Tuning a minibinder for a Robiginitomaculum protein-disulfide isomerase

The target was a protein-disulfide isomerase from Robiginitomaculum sp., possibly a single domain of it. Its binding site combined a helical surface rich in aromatic residues and methionines, a largely hydrophobic strand, and several loops. All structures and binding effects described here were predicted by computer rather than measured in a laboratory.

Target sequence: MLSTGKRDIFMRKIFMVTLASVMFSGCAHAQDGHANKSTGAKPHVQTNATYKLYDADANAMVDIDKAMARARVRGTKVMIVMGANWCHDSRSFAARLDKPKFQTLIADNYELVYVSAGTDPGQKDQNRDVSKRFGVDAIVGTPTVFIAAADGTVLNADSAGYWRNAESIPVDMSYAYLDMYAKNKVPTPNE

Starting binder, 84 residues: MEEEKILVPKPYLTRLLAKVQDKYDKYKGEENKEEAYKEMIKELREEAKSYRKTVKESDEKTIIRIEPFEDGGAKVYVKEVLEE

Modelled complex:
Amino acid sequence: MLSTGKRDIFMRKIFMVTLASVMFSGCAHAQDGHANKSTGAKPHVQTNATYKLYDADANAMVDIDKAMARARVRGTKVMIVMGANWCHDSRSFAARLDKPKFQTLIADNYELVYVSAGTDPGQKDQNRDVSKRFGVDAIVGTPTVFIAAADGTVLNADSAGYWRNAESIPVDMSYAYLDMYAKNKVPTPNE
Amino acid sequence: MEEEKILVPKPYLTRLLAKVQDKYDKYKGEENKEEAYKEMIKELREEAKSYRKTVKESDEKTIIRIEPFEDGGAKVYVKEVLEE
């Protein structure tokens, strides 16, 4: 018998998640004290013109209704990503879903809908009826990621808004999160 | 105030981090930082208990170490545990 006394836990990976002001990634958290800090270039702040995944012209409620209909037929979940083309975390989350192992997980288990939260830098109030539909009167940042059952029951209400920090969340932890909801391993939200 | 360690199955990490963020935002304005921290930790430990039913389904576990409130916010450390 080894003499260490008890089972020691071996630590192989260590990383830190800071919850202070560093968690503001520029995606419309609490707000701005300074009006007009710098006024260098101007026209390039409208939207990310080359990034168009979050389509402000789409009928988000219709897209969601179609996704729920598919989910009922396929037995899948619905994933609603409310984000913005101007938002770095919104782009980072979407890029993460494009990785090959995520593509397989999504294709098999989710009906994915991207919803625009706004087109102007810092805007997050477009399609507010969508967030209200999923139990959130106004999102606090982008992206906000709702995971719902085919009947519209939100499964991740207690963490949907945390995705406004998407870039700071490790890729393998993001995968484990989505895999958990795909496999029905999470207690149904009840509060 | 002393740090706290909470054992979390890897799939539940993001959910618990979301809860930590929400509790930090709720309590960061309180005058009594020690009481606020203790209440936050109590609530997070109750949340973590709900994961015990699924812990044996995971080969990988994480430990969240939460430091007390300080100037500049709070720090959360996440360590992966690969025991067997």
């Amino acid at each position: 018998m080894l003499s260490t006394g008890k089972r020691d836990i071996f630590m192989r990976k260590i990383f830190m998640v800071t919850l202070a002001s560093v968690m503001f990634s520029g995606c419309a958290h609490a707000q701005d004290g300074h009006a007009n800090k710098s006024t260098g270039a101007k026209p390039h702040v409208q939207t990310n013109a080359t990034y168009k995944l979050y389509d402000a012209d789409a009928n988000a409620m219709v897209d969601i209704d179609k996704a729920m209909a598919r989910a009922r037929v396929r037995g899948t979940k619905v994933m609603i990503v409310m984000g913005a083309n101007w938002c770095h975390d919104s782009r980072s989350f979407a890029a993460r879903l494009d990785k090959p192992k995520f593509q397989t997980l999504i294709a098999d288990n989710y009906e994915l809908v991207y919803v625009s939260a706004g087109t102007d830098p810092g805007q997050k109030d477009q399609n507010r009826d969508v967030s209200k539909r999923f139990g959130v009167d106004a999102i606090v940042g982008t992206p906000t990621v709702f995971i719902a059952a085919a009947d519209g029951t939100v499964l991740n209400a207690d963490s949907a808004g945390y995705w406004r920090n998407a870039e700071s969340i490790p890729v393998d932890m993001s995968y484990a999160y989505l895999d958990m909801y795909a496999k029905n391993k999470v207690p149904t939200p009840n509060e | 105030m002393e740090e706290e360690k909470i054992l979390v199955p890897k799939p539940y990490l993001t959910r618990l981090l979301a809860k930590v963020q929400d509790k930090y935002d709720k309590y960061k304005g309180e005058e009594n930082k020690e009481e606020a921290y203790k209440e936050m930790i109590k609530e997070l430990r109750e949340e973590a208990k709900s994961y015990r039913k699924t812990v044996k389904e995971s080969d990988e576990k994480t430990i969240i170490r939460i430091e007390p409130f300080e100037d500049g916010g709070a720090k959360v450390y996440v360590k992966e545990v690969l025991e067997e």

The binder's first helix lay against the target's Tyr162, Trp163, Met173, Ala176, Tyr177 and Met180, while its third strand paired with the target's backbone from Phe15 to Leu19. Each round applied mutations to the best design so far, called the baseline.

When Q21T, G73H and E80Y were introduced in round 1, predicted binding weakened. The binder's Gln21 had rested on the target's Tyr162, Gly73 had grazed target Ala20, and Glu80 had formed a salt bridge with target Lys13. Tyrosine could not supply that charge, but the variant had no reliable pose, and no single mutation could be blamed. The starting design remained the baseline.

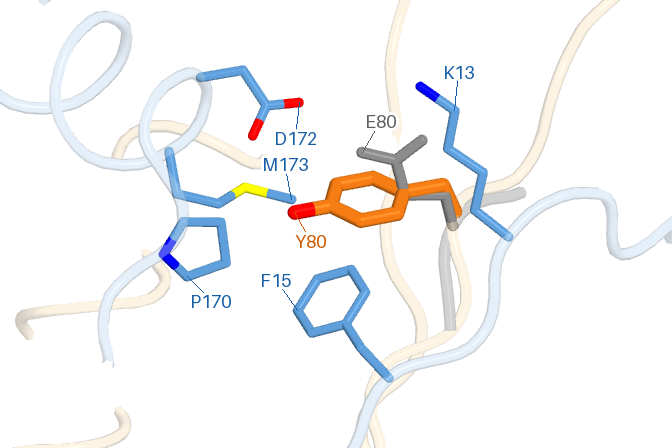
E80Y laid onto the earlier pose near target Lys13, Asp172 and Met173, with the old side chain gray, the new one orange and target residues blue. In every panel, a dashed line is a polar contact in that particular model; the text counts only contacts that most of the models share.

Round 2 paired S50K with A74L, and predicted affinity rose above the baseline's. In the binder's second helix, Ser50 had made no lasting contact, whereas the longer lysine lay against target Pro189 and formed a backbone hydrogen bond with Asn190. The binder's Lys53 also reached Asn190, while Leu74 kept alanine's backbone bond to target Leu19. Engaging the target's tail may have helped, though the mutations were not tested separately. Both were kept.

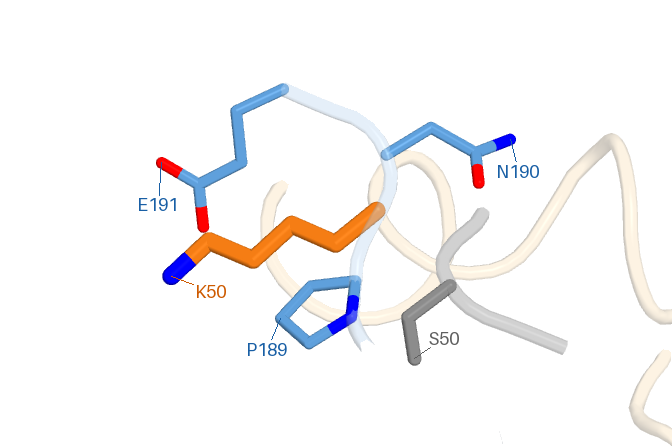
S50K beside target Pro189, Asn190 and Glu191.

The K53V variant of round 3 was predicted to bind far worse and was dropped. The binder's Lys53 had leaned on target Asn190. Valine is shorter and less comfortable in a helix, so it may have cost both reach and local structure, but the complex could not be modelled with confidence.

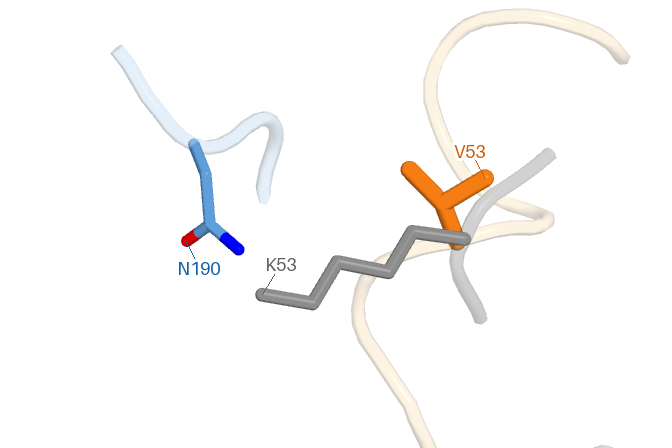
K53V beside target Asn190.

When L13A entered the baseline in round 4, predicted binding improved greatly. Leucine and alanine both touched target Met173 from the binder's first helix. With alanine, the binder's Val78 also reached that methionine, suggesting that leucine had crowded the space. The gain came even though binder Lys10 lost its salt bridge to target Asp172, and the mutation was carried forward.

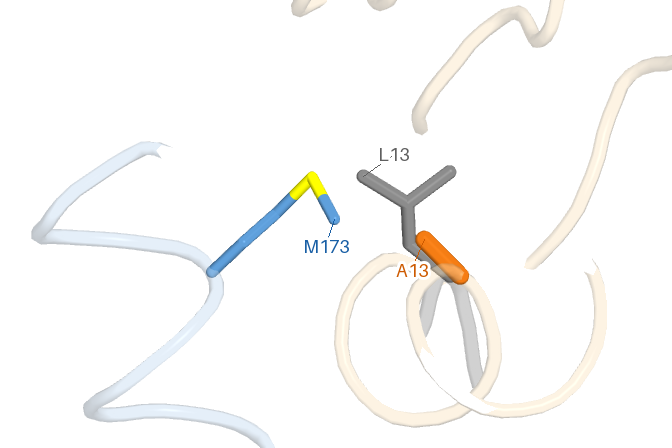
L13A beside target Met173.

Round 5 combined A13D, R52E and L82E, which lowered predicted affinity sharply. The binder's Ala13 had sat against target Met173, while Arg52 and Leu82 had only brushed target Asn190 and Met11, respectively. Burying a charged aspartate against methionine was a plausible cost, but with three changes and no dependable pose, the cause stayed open. None was kept.

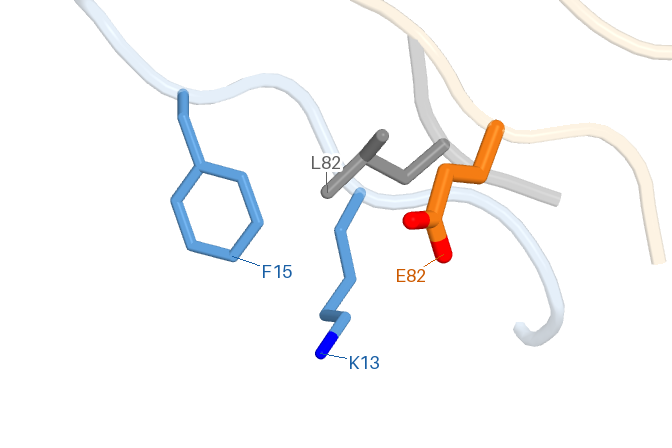
L82E laid onto the earlier pose near target Lys13 and Phe15.

The Q21I variant of round 6 was expected to bind about as well as the baseline. In the binder's first helix, Gln21 had touched target Tyr162 and hydrogen-bonded to Arg164 and Asn165. In a shifted pose, isoleucine instead met target Leu19, Asn165 and Ser168. New packing apparently offset the lost hydrogen bonds, and glutamine stayed.

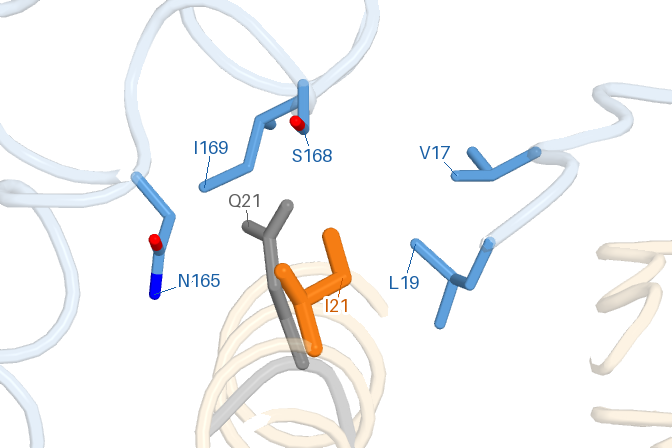
Q21I near target Leu19, Asn165 and Ser168, with the old binder laid onto the new pose.

When R15E and K19I were placed in the first helix in round 7, predicted binding weakened severely. The binder's Arg15 had formed a salt bridge with target Asp158, which binder Lys19 also skimmed. Together the mutations removed two positive charges and put a negative one near that aspartate. Repulsion was a reasonable explanation, although no trustworthy pose emerged to show it. Both were discarded.

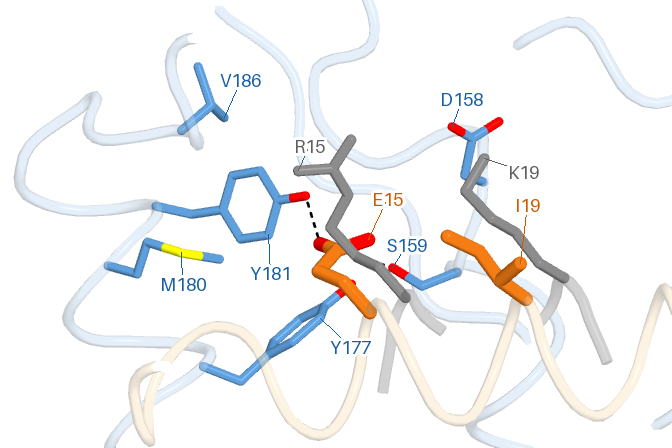
R15E and K19I near target Asp158, Ser159 and Tyr177.

Round 8 tried K50W, and computed affinity rose relative to the baseline. The binder's Lys50 had contacted target Pro189 and Asn190, whereas tryptophan spread across Pro187, Thr188 and Pro189. Aromatic rings stack well on prolines, which may explain the gain. Elsewhere, binder Arg15 added a hydrogen bond to the backbone of target Pro187 and binder Lys10 recovered its salt bridge, while binder Tyr51 let go of the tail. This became the baseline.

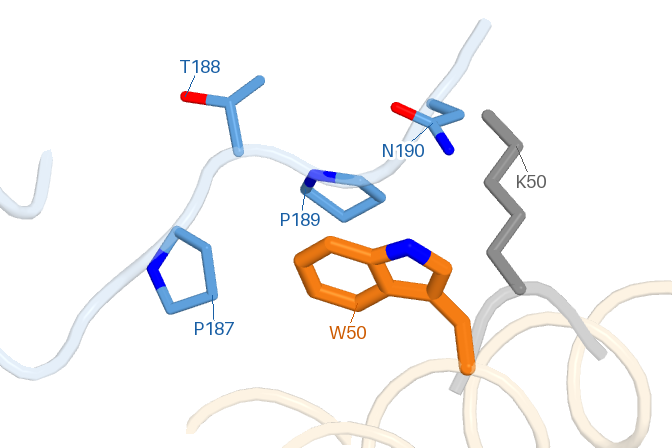
K50W beside target Pro187, Thr188, Pro189 and Asn190.

The round 9 variant, carrying K10M, Y12I and Y24P in the first helix, was predicted to bind far worse. The binder's Met10 still touched target Met173 and Ala176 but could not pair with Asp172. Binder Tyr12 had packed against target Met180 and Pro187 and hydrogen-bonded to the Lys185 backbone, whereas isoleucine scarcely reached Met180. Binder Tyr24 had rested on target Leu19 and Ser21, but proline only grazed Val22 and may have distorted the helix. The pose shifted, and any of these changes could have contributed. The set was rejected.

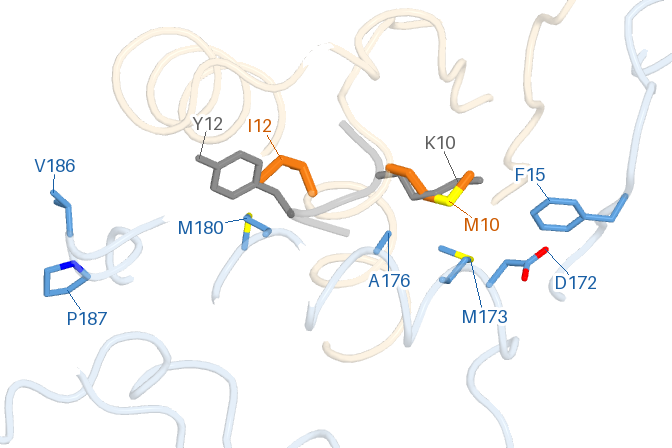
K10M and Y12I near target Asp172, Met173, Ala176, Met180 and Pro187.

When A13V was introduced alone in round 10, predicted binding became much weaker. Valine touched target Met173 just as alanine had, so the contacts did not explain the loss. Taken with the leucine result, it suggested that the binder had little room at this position, and valine's poor fit to helices may have added to the cost. Alanine stayed.

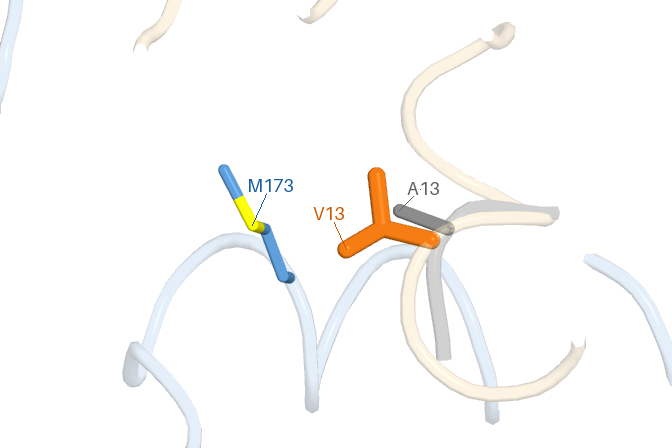
A13V beside target Met173.

Round 11 brought together W50K, T54K and Y77E, and predicted affinity neither rose nor fell appreciably. The binder's Lys50 retained only target Pro189 from tryptophan's footprint, and Lys54 hardly reached target Pro187, where threonine had packed. On the third strand, Glu77 traded tyrosine's contact with target Met16 for Thr18 and Ser21. The pose shifted, bringing binder Val20, Gln21 and Tyr24 onto target Phe24, which perhaps made up for the losses. The baseline was unchanged.

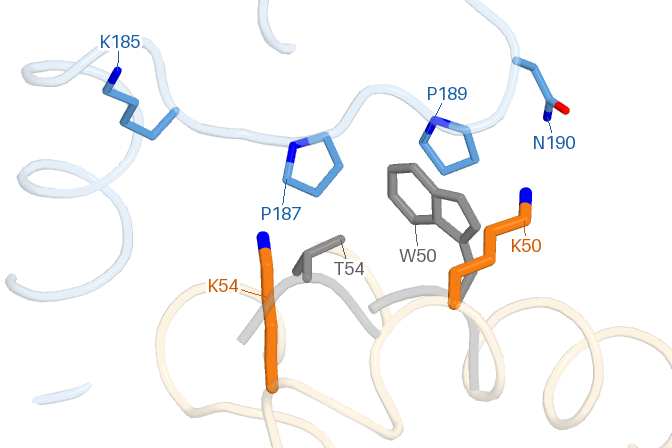
W50K and T54K near target Pro187 and Pro189, with the old binder laid onto the new pose.

The T62V variant of round 12 bound about equally well in the predictions. On the binder's second strand, neither threonine nor the similarly shaped valine made lasting contact with the target. That fitted the neutral result, although the pose did move. The mutation was not kept.

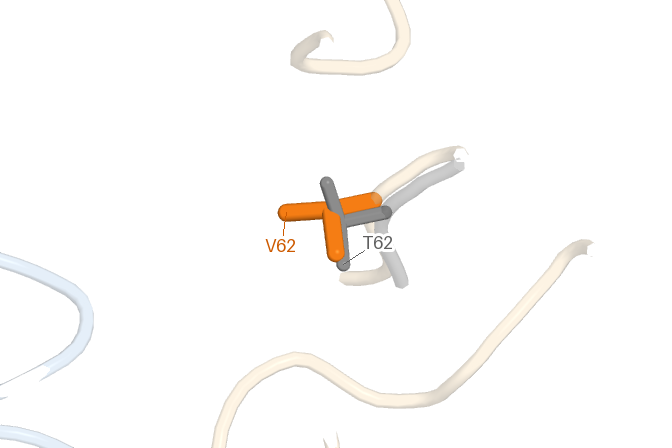
T62V, with no target residue close enough to be drawn.

When P11A was introduced in round 13, predicted binding was essentially unchanged. Alanine occupied proline's place in the first helix against target Ala176 and Met180, and binder Glu47 gained a contact with target Pro189. Either small nonpolar residue seemed to suit this patch, and proline was retained.

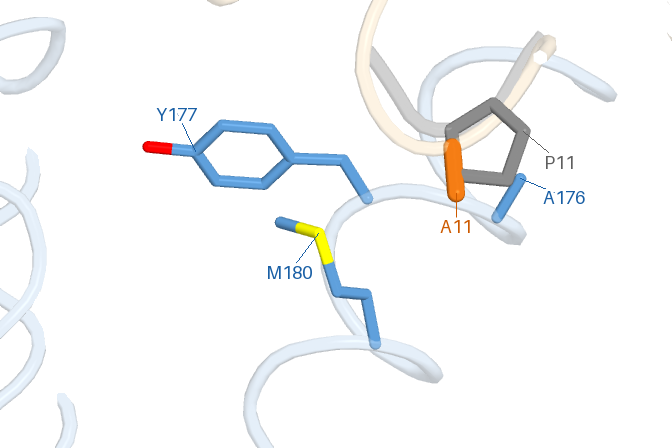
P11A beside target Ala176, Tyr177 and Met180.

Round 14 combined K28D, V55S and K79E, raising predicted affinity over the baseline. Binder positions 28, in the first helix, and 55, in a loop, had no stable target contact before or after. On the third strand, Lys79 had just skimmed target Lys13, whereas glutamate settled against Ile14. A negative charge may have been more welcome near the target's Arg12 and Lys13, but no salt bridge appeared and no mutation was isolated. All three were carried forward.

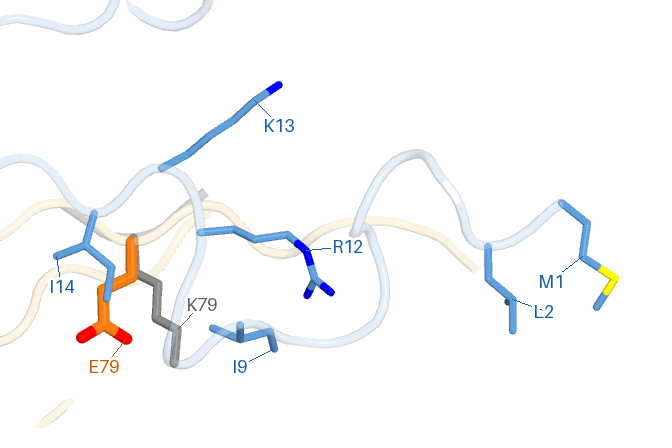
K79E near target Arg12, Lys13 and Ile14.

The W50K and F69T variant of round 15 was expected to bind about as well as the baseline. The binder's Trp50 had covered target Pro187 through Pro189, while lysine held no persistent contact. Position 69, on the binder's second strand, made none in either form. The contacts did not explain why losing tryptophan cost so little, and neither mutation was adopted.

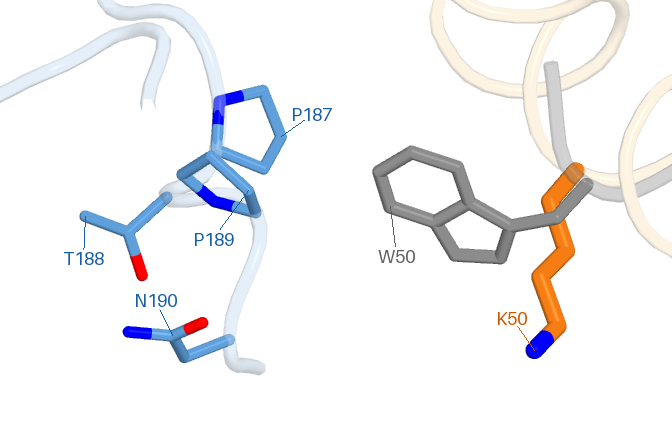
W50K beside target Pro187, Thr188, Pro189 and Asn190.

The best design overall came from round 14. It differed from the start by L13A, K28D, S50W, V55S, A74L and K79E, and was predicted to bind far better, with a confidently modelled interface.

Final binder: MEEEKILVPKPYATRLLAKVQDKYDKYDGEENKEEAYKEMIKELREEAKWYRKTSKESDEKTIIRIEPFEDGGLKVYVEEVLEE

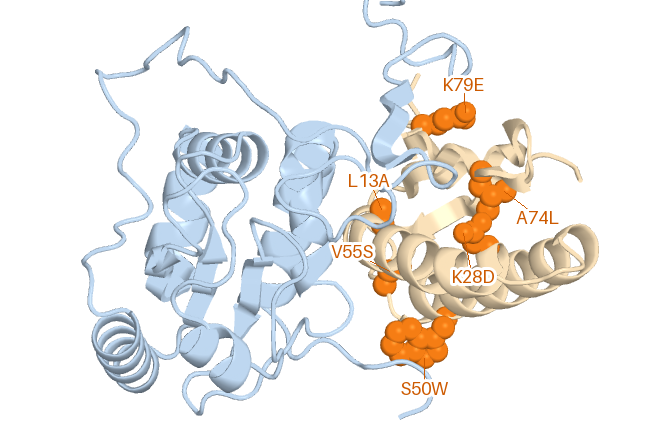
The whole final complex, with the target pale blue, the binder pale orange and side chains that differ from the start as orange spheres.

For this target, the predictions favored a binder whose first helix fitted closely against the hydrophobic helical surface. The clearest preference was for a small side chain at binder position 13, facing target Met173, where alanine far outperformed leucine and valine. Around it, the binder's Lys10, Pro11, Tyr12 and Thr14 covered target Trp163, Met173, Ala176, Tyr177 and Met180, while binder Leu17 and Ala18 met target Tyr162. Position 11 accepted proline or alanine, and position 21 glutamine or isoleucine. A positive residue at binder position 15 appeared to suit target Asp158.

At the edges, the favored design laid its third strand along target Ile14 to Leu19 and its second helix against the proline-containing tail. Tryptophan at binder position 50 beat lysine in a direct comparison, though lysine matched it when accompanied by other mutations. The predictions argued most directly against added bulk at position 13 and valine in place of Lys53. With less certainty, because the changes came in groups, they also disfavored acidic residues at binder positions 13 and 15, loss of the aromatic ring at 12, and proline at 24.